# Side-chain replacements in a nanobody against Beggiatoa UPF0225 protein BegalDRAFT_1603

Target sequence: MPKKPLINPCPCGSERPLQQCCLLYMQGEVFPPTAEALMRSRYTAYVLGNTDYLRATWHPETCPTTLNLTEAHRWTRLQIVKTQAGSATETQGVVHFKAYYKLPTGRGGRLEEISHFVRIGQQWFYVDGQLCE

Starting nanobody sequence: QVKLQESGGGLVQPGESLTLSCAVSVRLSLFVDLGWYRQAPGKQREMVASINSDGKTDYLDSVKGRFTVSRDNTKNTVKLQMNSLKPEDTAIYYCNAIAIKNFEEHSYWGQGTQVTVSS

A model of the two together, with the target as the first chain:
């Protein structure tokens, strides 16, 4: 079926409005229930430049002093390739994703990573990740 | 982990040539940009030459026509051919690589190699 445009669609690719998706997590209305939900919300935070949310959801032992957001890259799509654990009842999760971007020149590119998450209490945190190829 | 190791620096006379080499511990395709910077005593670090993933190069104006940057994806090396060296080229030369990881720009640097052109 042809897709109709959403008003303010969530960048994470859920096909829901931002206000009914990742914005709820970034505003603190609810915690992401899974590692995947956290991954999607952190992707959206990178798209929107929400560094406070990125730091708040970063494991304290791995959170960098300075965030170096890419200013030239326009992130265009997130694809969750695979998850390993990370359910609402688990405390460890792994998310394999691809994120696509365009440069100002119009040339496209892809970031592919395997990211690791832990849940402490009711809140998931990003720990670290590694590049794939 | 990403490691960059420069080699090929040394002491030369004006007009001579040197080839700097940078061994990279991972595949070069992981980087959006590779290049060389230099820093002379009392000066700020400056870009000398860069080469992107498409092979497009850029150079500091004062080295154009004398310096050539290249990459070898099979050997994971970046090279800087420096011809017609002048005393003002004296500096520590650093290999630099830029990658995108976790949606962030990460810059990687080698330890540097000294190039001295006698006056």
């Amino acid at each position: 079926m042809p897709k109709k445009p959403l008003i303010n669609p969530c960048p994470c690719g859920s096909e829901r409005p931002l206000q009914q998706c990742c914005l709820l997590y970034m505003q603190g209305e609810v915690f992401p229930p899974t590692a995947e939900a956290l991954m999607r919300s952190r992707y959206t935070a990178y798209v929107l430049g929400n560094t406070d949310y990125l730091r708040a959801t970063w494991h304290p032992e791995t959170c960098p002093t300075t965030l170096n957001l890419t200013e030239a890259h326009r992130w265009t799509r997130l694809q969750i390739v695979k998850t390993q654990a990370g359910s609402a009842t688990e405390t460890q999760g792994v998310v394999h994703f691809k994120a696509y971007y365009k440069l100002p020149t119009g040339r496209g590119g892809r970031l592919e990573e395997i990211s690791h998450f832990v849940r402490i209490g009711q809140q998931w945190f990003y720990v670290d990740g590694q590049l794939c190829e | 982990q990403v490691k960059l190791q420069e080699s090929g620096g040394g002491l030369v006379q004006p007009g001579e040539s040197l080839t700097l080499s940078c061994a990279v511990s991972v595949r070069l395709s992981l980087f959006v940009d590779l290049g060389w910077y230099r820093q002379a005593p009392g000066k700020q670090r400056e870009m000398v030459a860069s080469i992107n993933s498409d092979g497009k190069t850029d150079y500091l104006d004062s080295v154009k026509g004398r310096f050539t940057v290249s990459r070898d994806n099979t050997k994971n090396t970046v090279k800087l051919q420096m011809n017609s060296l002048k005393p003002e080229d004296t500096a520590i030369y650093y290999c630099n690589a830029i990658a995108i990881k976790n949606f962030e720009e990460h810059s990687y640097w080698g330890q540097g190699t000294q190039v001295t052109v006698s006056s």

The site centres on a largely aromatic pocket formed by target Met39, Tyr43, Tyr46, Trp75, Phe97, Ala99 and Leu111. The binder's CDR3 loop places Phe103 there, while CDR2 meets target Arg107. Numbering is sequential along each chain and follows no antibody scheme. All structures and binding outcomes here come from computation, not experiment. Each variant is made from, and compared with, the working design, meaning the best so far.

1. Leu30→His in CDR1 accompanies Ser53→Trp in CDR2. Leu30 grazes target Cys132 and Glu133, and Ser53 hydrogen-bonds to target Arg107. Predicted affinity falls, and the starting design stays. No reliable complex emerges; tryptophan may be too bulky for the serine's place, but the two effects cannot be separated.

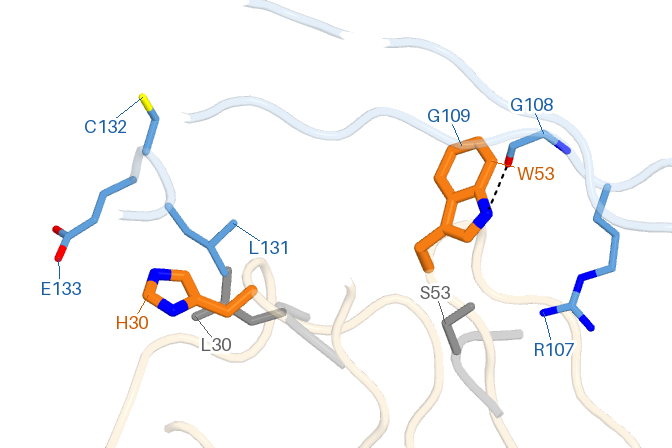
Ser53→Trp and Leu30→His near target Arg107, Cys132 and Glu133, with old side chains gray, new ones orange and target residues blue. These views use one predicted model apiece and draw its polar contacts as dashes; some don't hold up in repeat predictions, and the text doesn't count them.

2. Val32→Asn changes a CDR1 residue that brushes target Tyr101, and Glu104→Gln a CDR3 residue lying against target Tyr46, Leu67 and Asn68. Predicted affinity rises, and both are kept. Asn32 makes only light contact, while Gln104 leaves Tyr46 and hydrogen-bonds to the Asn68 backbone. Target Arg107 trades its salt bridge with binder Asp54 for bridges with binder Asp33 and Asp58. This rearrangement may help, as may glutamine's ability to donate a hydrogen bond.

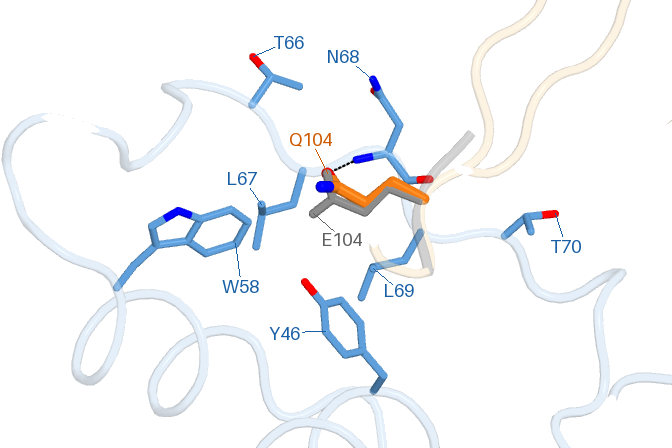
Glu104→Gln beside target Tyr46, Leu67 and Asn68.

3. Lys101→Ala shortens a CDR3 side chain resting on target Leu131. This alone makes predicted affinity fall sharply, so lysine stays. The variant cannot be placed with confidence. The long side chain may cover Leu131 or support the loop, though that contact hardly explains so large a loss.

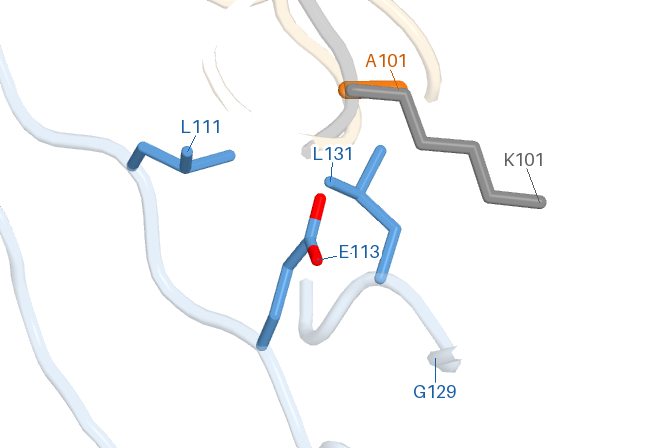
Lys101→Ala near target Glu113, Gly129 and Leu131.

4. Asn102→Arg and Phe103→Leu alter adjacent CDR3 residues. Asn102 hydrogen-bonds to target Tyr46 and Glu113 and contacts Tyr126, while Phe103 occupies the pocket. A steep fall in predicted affinity rules the pair out. The binding geometry is uncertain, but leucine may underfill the pocket and arginine may crowd its rim.

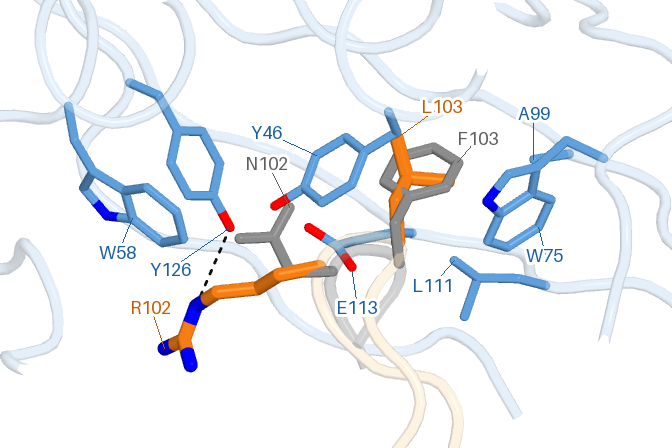
Phe103→Leu and Asn102→Arg among target Tyr46, Trp75, Glu113 and Tyr126.

5. Asn32→Glu adds charge at a light contact with target Tyr101 and Arg110, and Phe103→Ser removes the ring from the pocket. Predicted affinity falls far, and neither is kept. No dependable structure results. A small, polar serine would probably leave the pocket's hydrophobic walls uncovered.

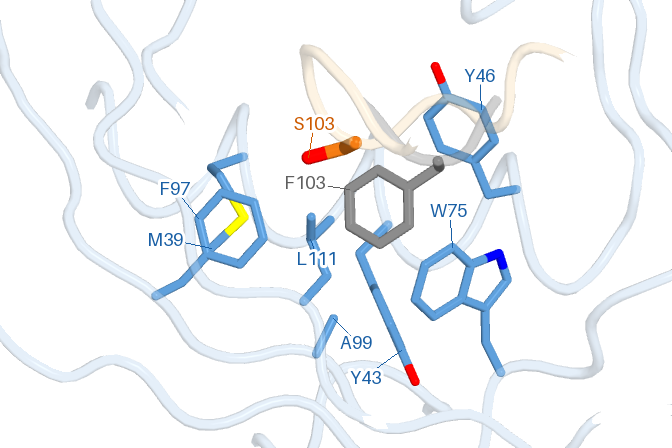
Phe103→Ser among target Met39, Tyr43, Trp75 and Phe97.

6. Ile100→Arg is paired with Asn102→Ser. In CDR3, Ile100 lies against target His73, Trp75, Tyr101 and Leu111, and Asn102 bonds to target Tyr46 and Glu113. The pair is dropped after a large fall in predicted affinity. There is no credible complex to inspect, but forcing a charge onto a mostly hydrophobic patch is a plausible cause.

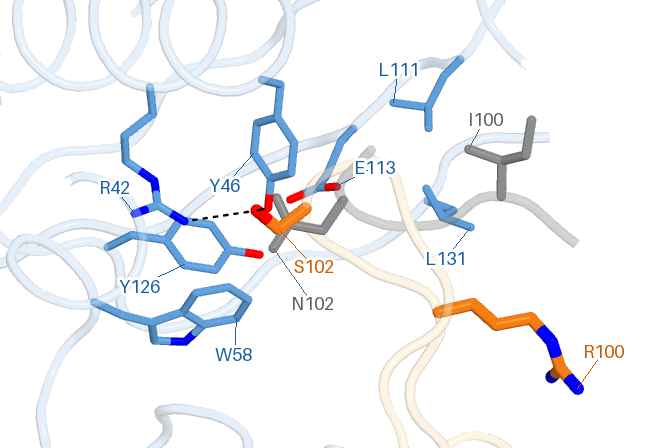
Asn102→Ser and Ile100→Arg near target Tyr46, Leu111 and Glu113.

7. Phe103→Val changes the pocket residue, and Glu105→Leu a CDR3 residue that touches target Thr70 and shares a backbone hydrogen bond with target Asn68. Predicted affinity falls steeply, leaving the working design as it is. The binder's placement is unresolved; short, branched valine probably cannot reach as deep as phenylalanine.

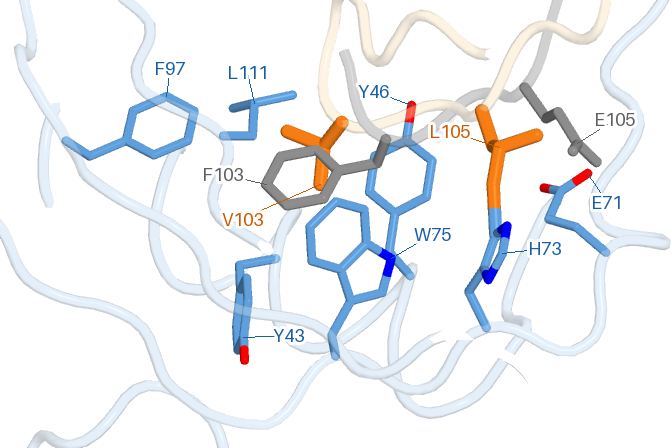
Phe103→Val and Glu105→Leu near target Tyr43, His73, Trp75 and Phe97.

8. Asp33→Gly in CDR1 and Asn52→Ile in CDR2 both concern target Arg107, which forms a salt bridge with Asp33 and rests against Asn52. The result is a large fall in predicted affinity, and both are discarded. No reliable arrangement is found. Removing an acid while adding a hydrophobic neighbour may leave the arginine poorly accommodated.

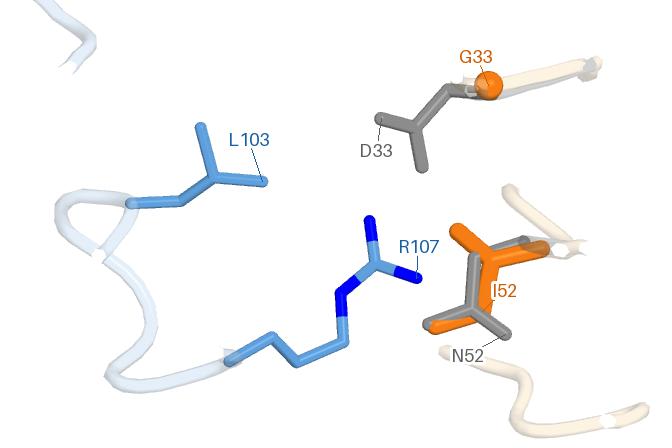
Asn52→Ile and Asp33→Gly, overlaid on the earlier design's pose, near target Leu103 and Arg107.

9. Asp58→Met replaces a CDR2 salt-bridge partner of target Arg107, and Glu105→Phe replaces the residue beside target Asn68 and Thr70. Predicted affinity rises, making this the working design. The binder shifts, with Phe105 settling against target Glu71, Arg74, Trp75, Tyr101 and Leu103, and Met58 still touching Arg107. Binder Asp33 and Ile98 also reach target Leu103, while binder Ile100 and Lys101 give up some packing. Burial of the new ring plausibly outweighs the lost contacts.

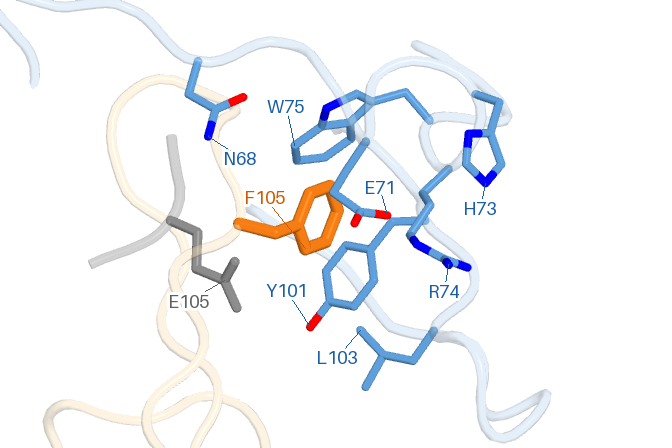
Glu105→Phe among target Glu71, Arg74, Trp75, Tyr101 and Leu103.

10. Ser50→Arg alters a CDR2 residue hydrogen-bonded to target Arg107, and Ile100→Leu reshapes a contact with target Trp75 and Tyr101. Neither is retained, as predicted affinity falls sharply. With no trustworthy structure, repulsion between the two arginines is only an inference, and leucine's different branching may also matter.

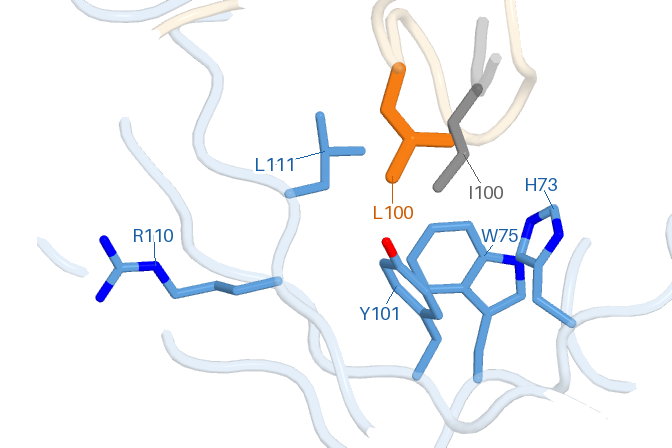
Ile100→Leu near target Trp75, Tyr101 and Leu111.

11. Ile100→Val trims the side chain on target Trp75 and Tyr101, while Phe103→Met puts a flexible chain in place of the pocket ring. Predicted affinity is about level, and the working design stands. Val100 keeps both contacts, and Met103 reaches every pocket residue except target Met39. Binder Asn32 gains a hydrogen bond to target Tyr101. Methionine seems long and pliable enough to mimic much of the ring's packing.

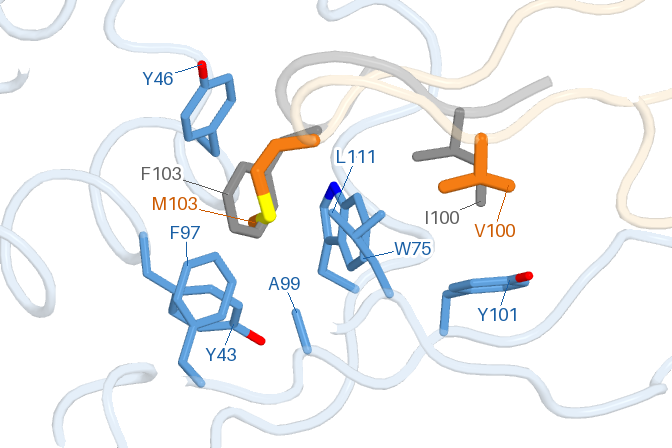
Phe103→Met and Ile100→Val among target Tyr43, Trp75, Phe97 and Tyr101.

12. Asn32→Ser, Ser50→Gly, Ile98→Thr and Phe105→Leu come together. The old residues respectively skim target Tyr101, bond to target Arg107, touch target Leu103 and cover the patch around target Trp75. Predicted affinity falls a long way, and all four are set aside. The complex is not reliably modelled. Less hydrophobic cover on target Leu103 could contribute, but no single replacement can be blamed.

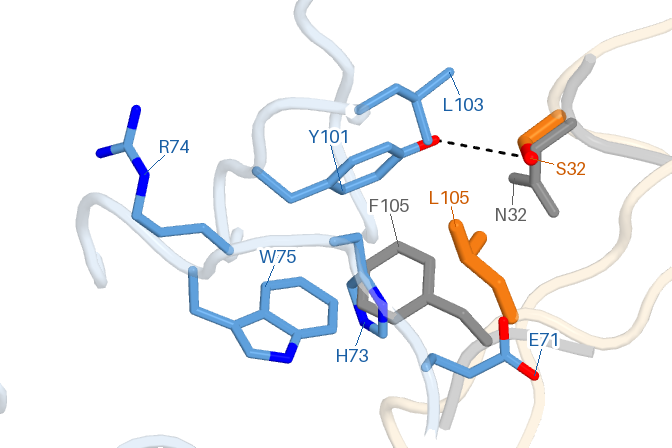
Phe105→Leu and Asn32→Ser near target Trp75, Tyr101 and Leu103.

13. Ser50→Asn and Ile51→Gln change CDR2 where Ser50 hydrogen-bonds to target Arg107 and Ile51 just reaches it. With little change in predicted affinity, neither is adopted. Asn50 bonds to and lies against Arg107, Gln51 has no lasting target contact, and binder Ile100 regains target Leu111. Another small, neutral polar residue apparently serves at position 50.

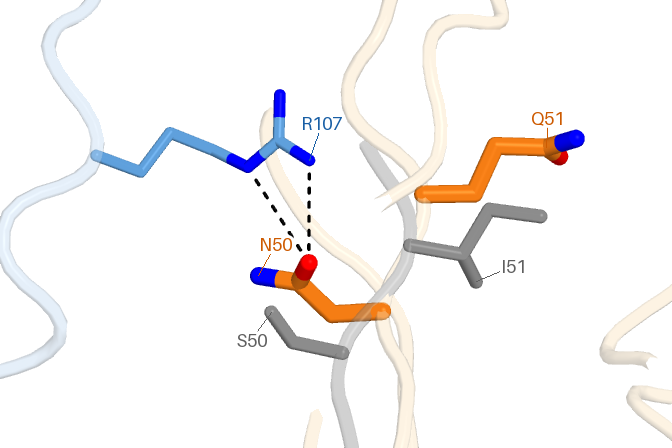
Ser50→Asn and Ile51→Gln beside target Arg107.

14. Asp33→Val and Lys56→Asp join Asn102→Arg and Phe103→Leu. Asp33 touches target Leu103 and pairs with target Arg107, which also bonds to the backbone of Lys56 in CDR2. Asn102 contacts target Tyr46 and Trp58, and Phe103 fills the pocket. Predicted affinity falls heavily, and the set is rejected. Leu103 of the binder misses target Met39 and Ala99, and Arg102 loses Trp58. Target Arg107 loses its salt bridge and its bonds to binder Ser50, and scarcely meets Asp56. Either region could account for the fall.

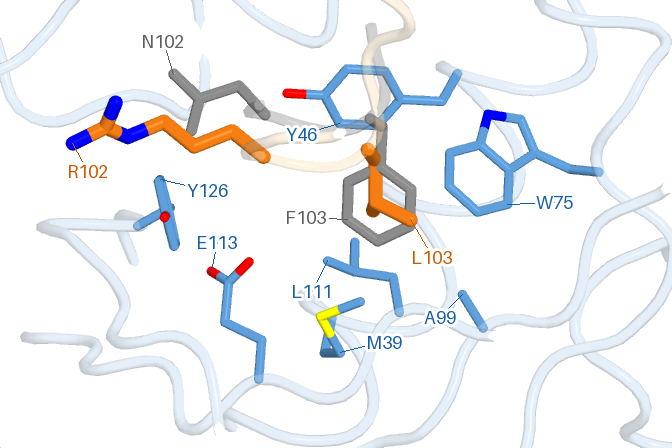
Phe103→Leu and Asn102→Arg among target Met39, Tyr46, Trp75 and Ala99.

15. Ser107→Tyr enlarges a CDR3 residue that has no consistent target contact. A rise in predicted affinity brings it into the working design. The tyrosine lies against target Glu71, probably extending the interface across a gap that serine cannot span.

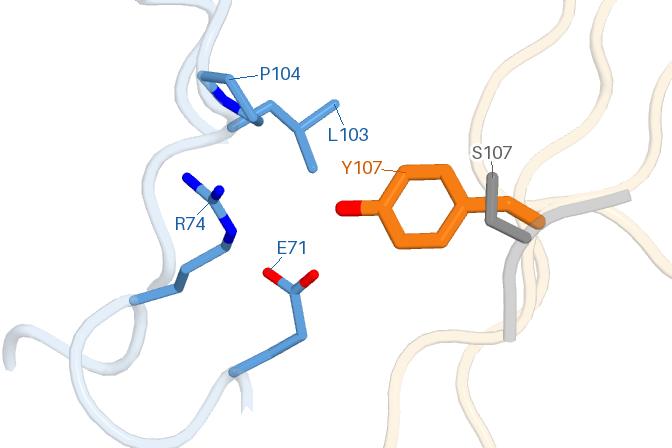
Ser107→Tyr near target Glu71, Arg74 and Leu103.

16. This variant combines Asp33→Val, Asn52→Asp, Ile100→Val and Asn102→Ser. Asp33 and Asn52 both meet target Arg107, Ile100 touches target Trp75, Tyr101 and Leu111, and Asn102 meets target Tyr46 and Trp58. Predicted affinity rises, and all four carry forward. Asp52 takes over the salt bridge while Val33 rests against Arg107. Val100 keeps Tyr101 and Leu111, the Ser102 backbone bonds to target Glu113, and binder Lys101 returns to target Leu131. Relocating the acid may suit the arginine, although no replacement is isolated.

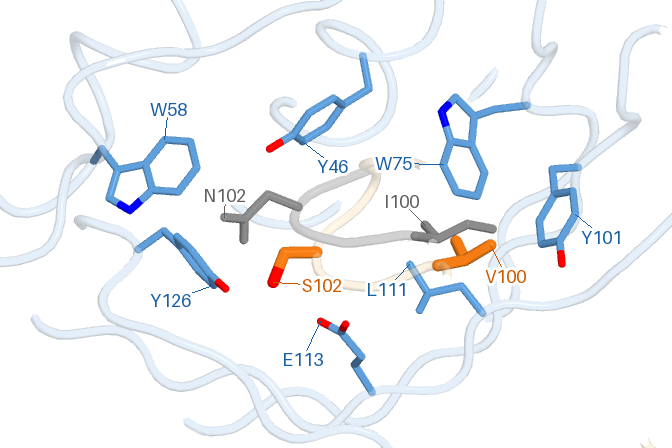
Ile100→Val and Asn102→Ser near target Tyr46, Tyr101, Leu111 and Glu113.

17. Lys56→Asp reverses the charge of a residue whose backbone bonds to target Arg107, and Ala99→Arg lengthens a CDR3 residue without steady target contact. Both are kept, since predicted affinity rises. Asp56 retains the backbone bond and adds a salt bridge to Arg107, whereas Arg99 only grazes target Leu131. The bridge is the likelier cause, and its absence in variant 14 suggests that it depends on the surrounding residues.

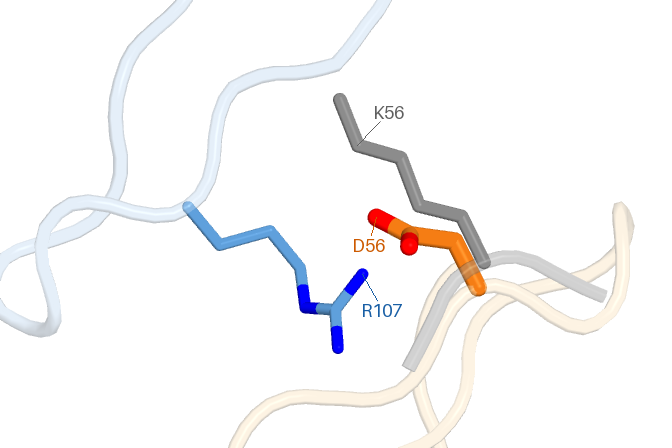
Lys56→Asp beside target Arg107.

18. Phe103→Val and Phe105→Asn remove the ring in the pocket and the ring on target His73, Trp75, Tyr101 and Leu103. Predicted affinity falls sharply, so both phenylalanines stay. No convincing complex is obtained, probably because much of the hydrophobic contact surface is gone.

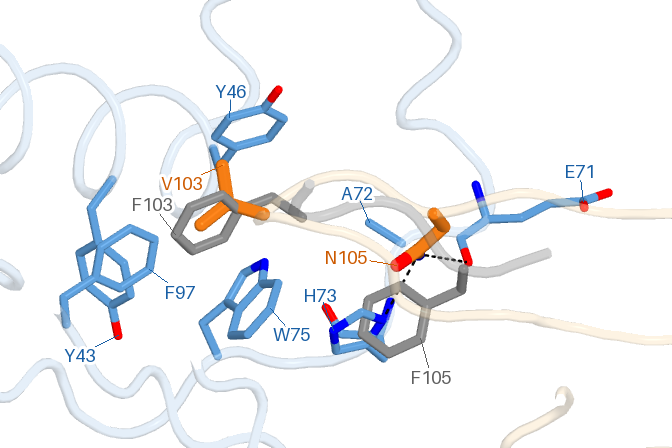
Phe103→Val and Phe105→Asn near target Tyr43, His73, Trp75 and Phe97.

Variant 17 is the best design overall, with a confidently modelled interface and predicted affinity far above the start. It carries Asn32, Val33, Asp52, Asp56, Met58, Arg99, Val100, Ser102, Gln104, Phe105 and Tyr107.

Final sequence: QVKLQESGGGLVQPGESLTLSCAVSVRLSLFNVLGWYRQAPGKQREMVASIDSDGDTMYLDSVKGRFTVSRDNTKNTVKLQMNSLKPEDTAIYYCNAIRVKSFQFHYYWGQGTQVTVSS

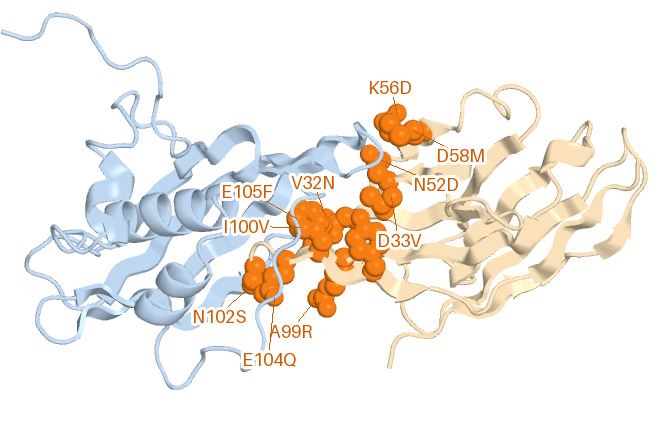
The final complex, with the target pale blue, the binder pale orange and side chains that differ from the start as orange spheres.

The predictions favor a CDR3 with large hydrophobic side chains: Phe103 in the pocket, where methionine also appears tolerable, and Phe105 on the patch around target Trp75, Tyr101 and Leu103. Nearby, they favor binder valine or isoleucine at 100, Lys101 by target Leu131, a small polar residue at 102, Gln104 on target Leu67, and Tyr107, which in the final complex hydrogen-bonds to target His73.

Around target Arg107, they favor acids at binder positions 52 and 56, a small hydrogen-bonding residue at 50, and nonpolar packing from Val33 and Met58. They argue directly against cutting binder Lys101 to alanine. On the evidence of combined replacements only, they also disfavor leucine, valine or serine at binder position 103, arginine at 50, 100 or 102, and removing an acid from target Arg107 without a compensating contact.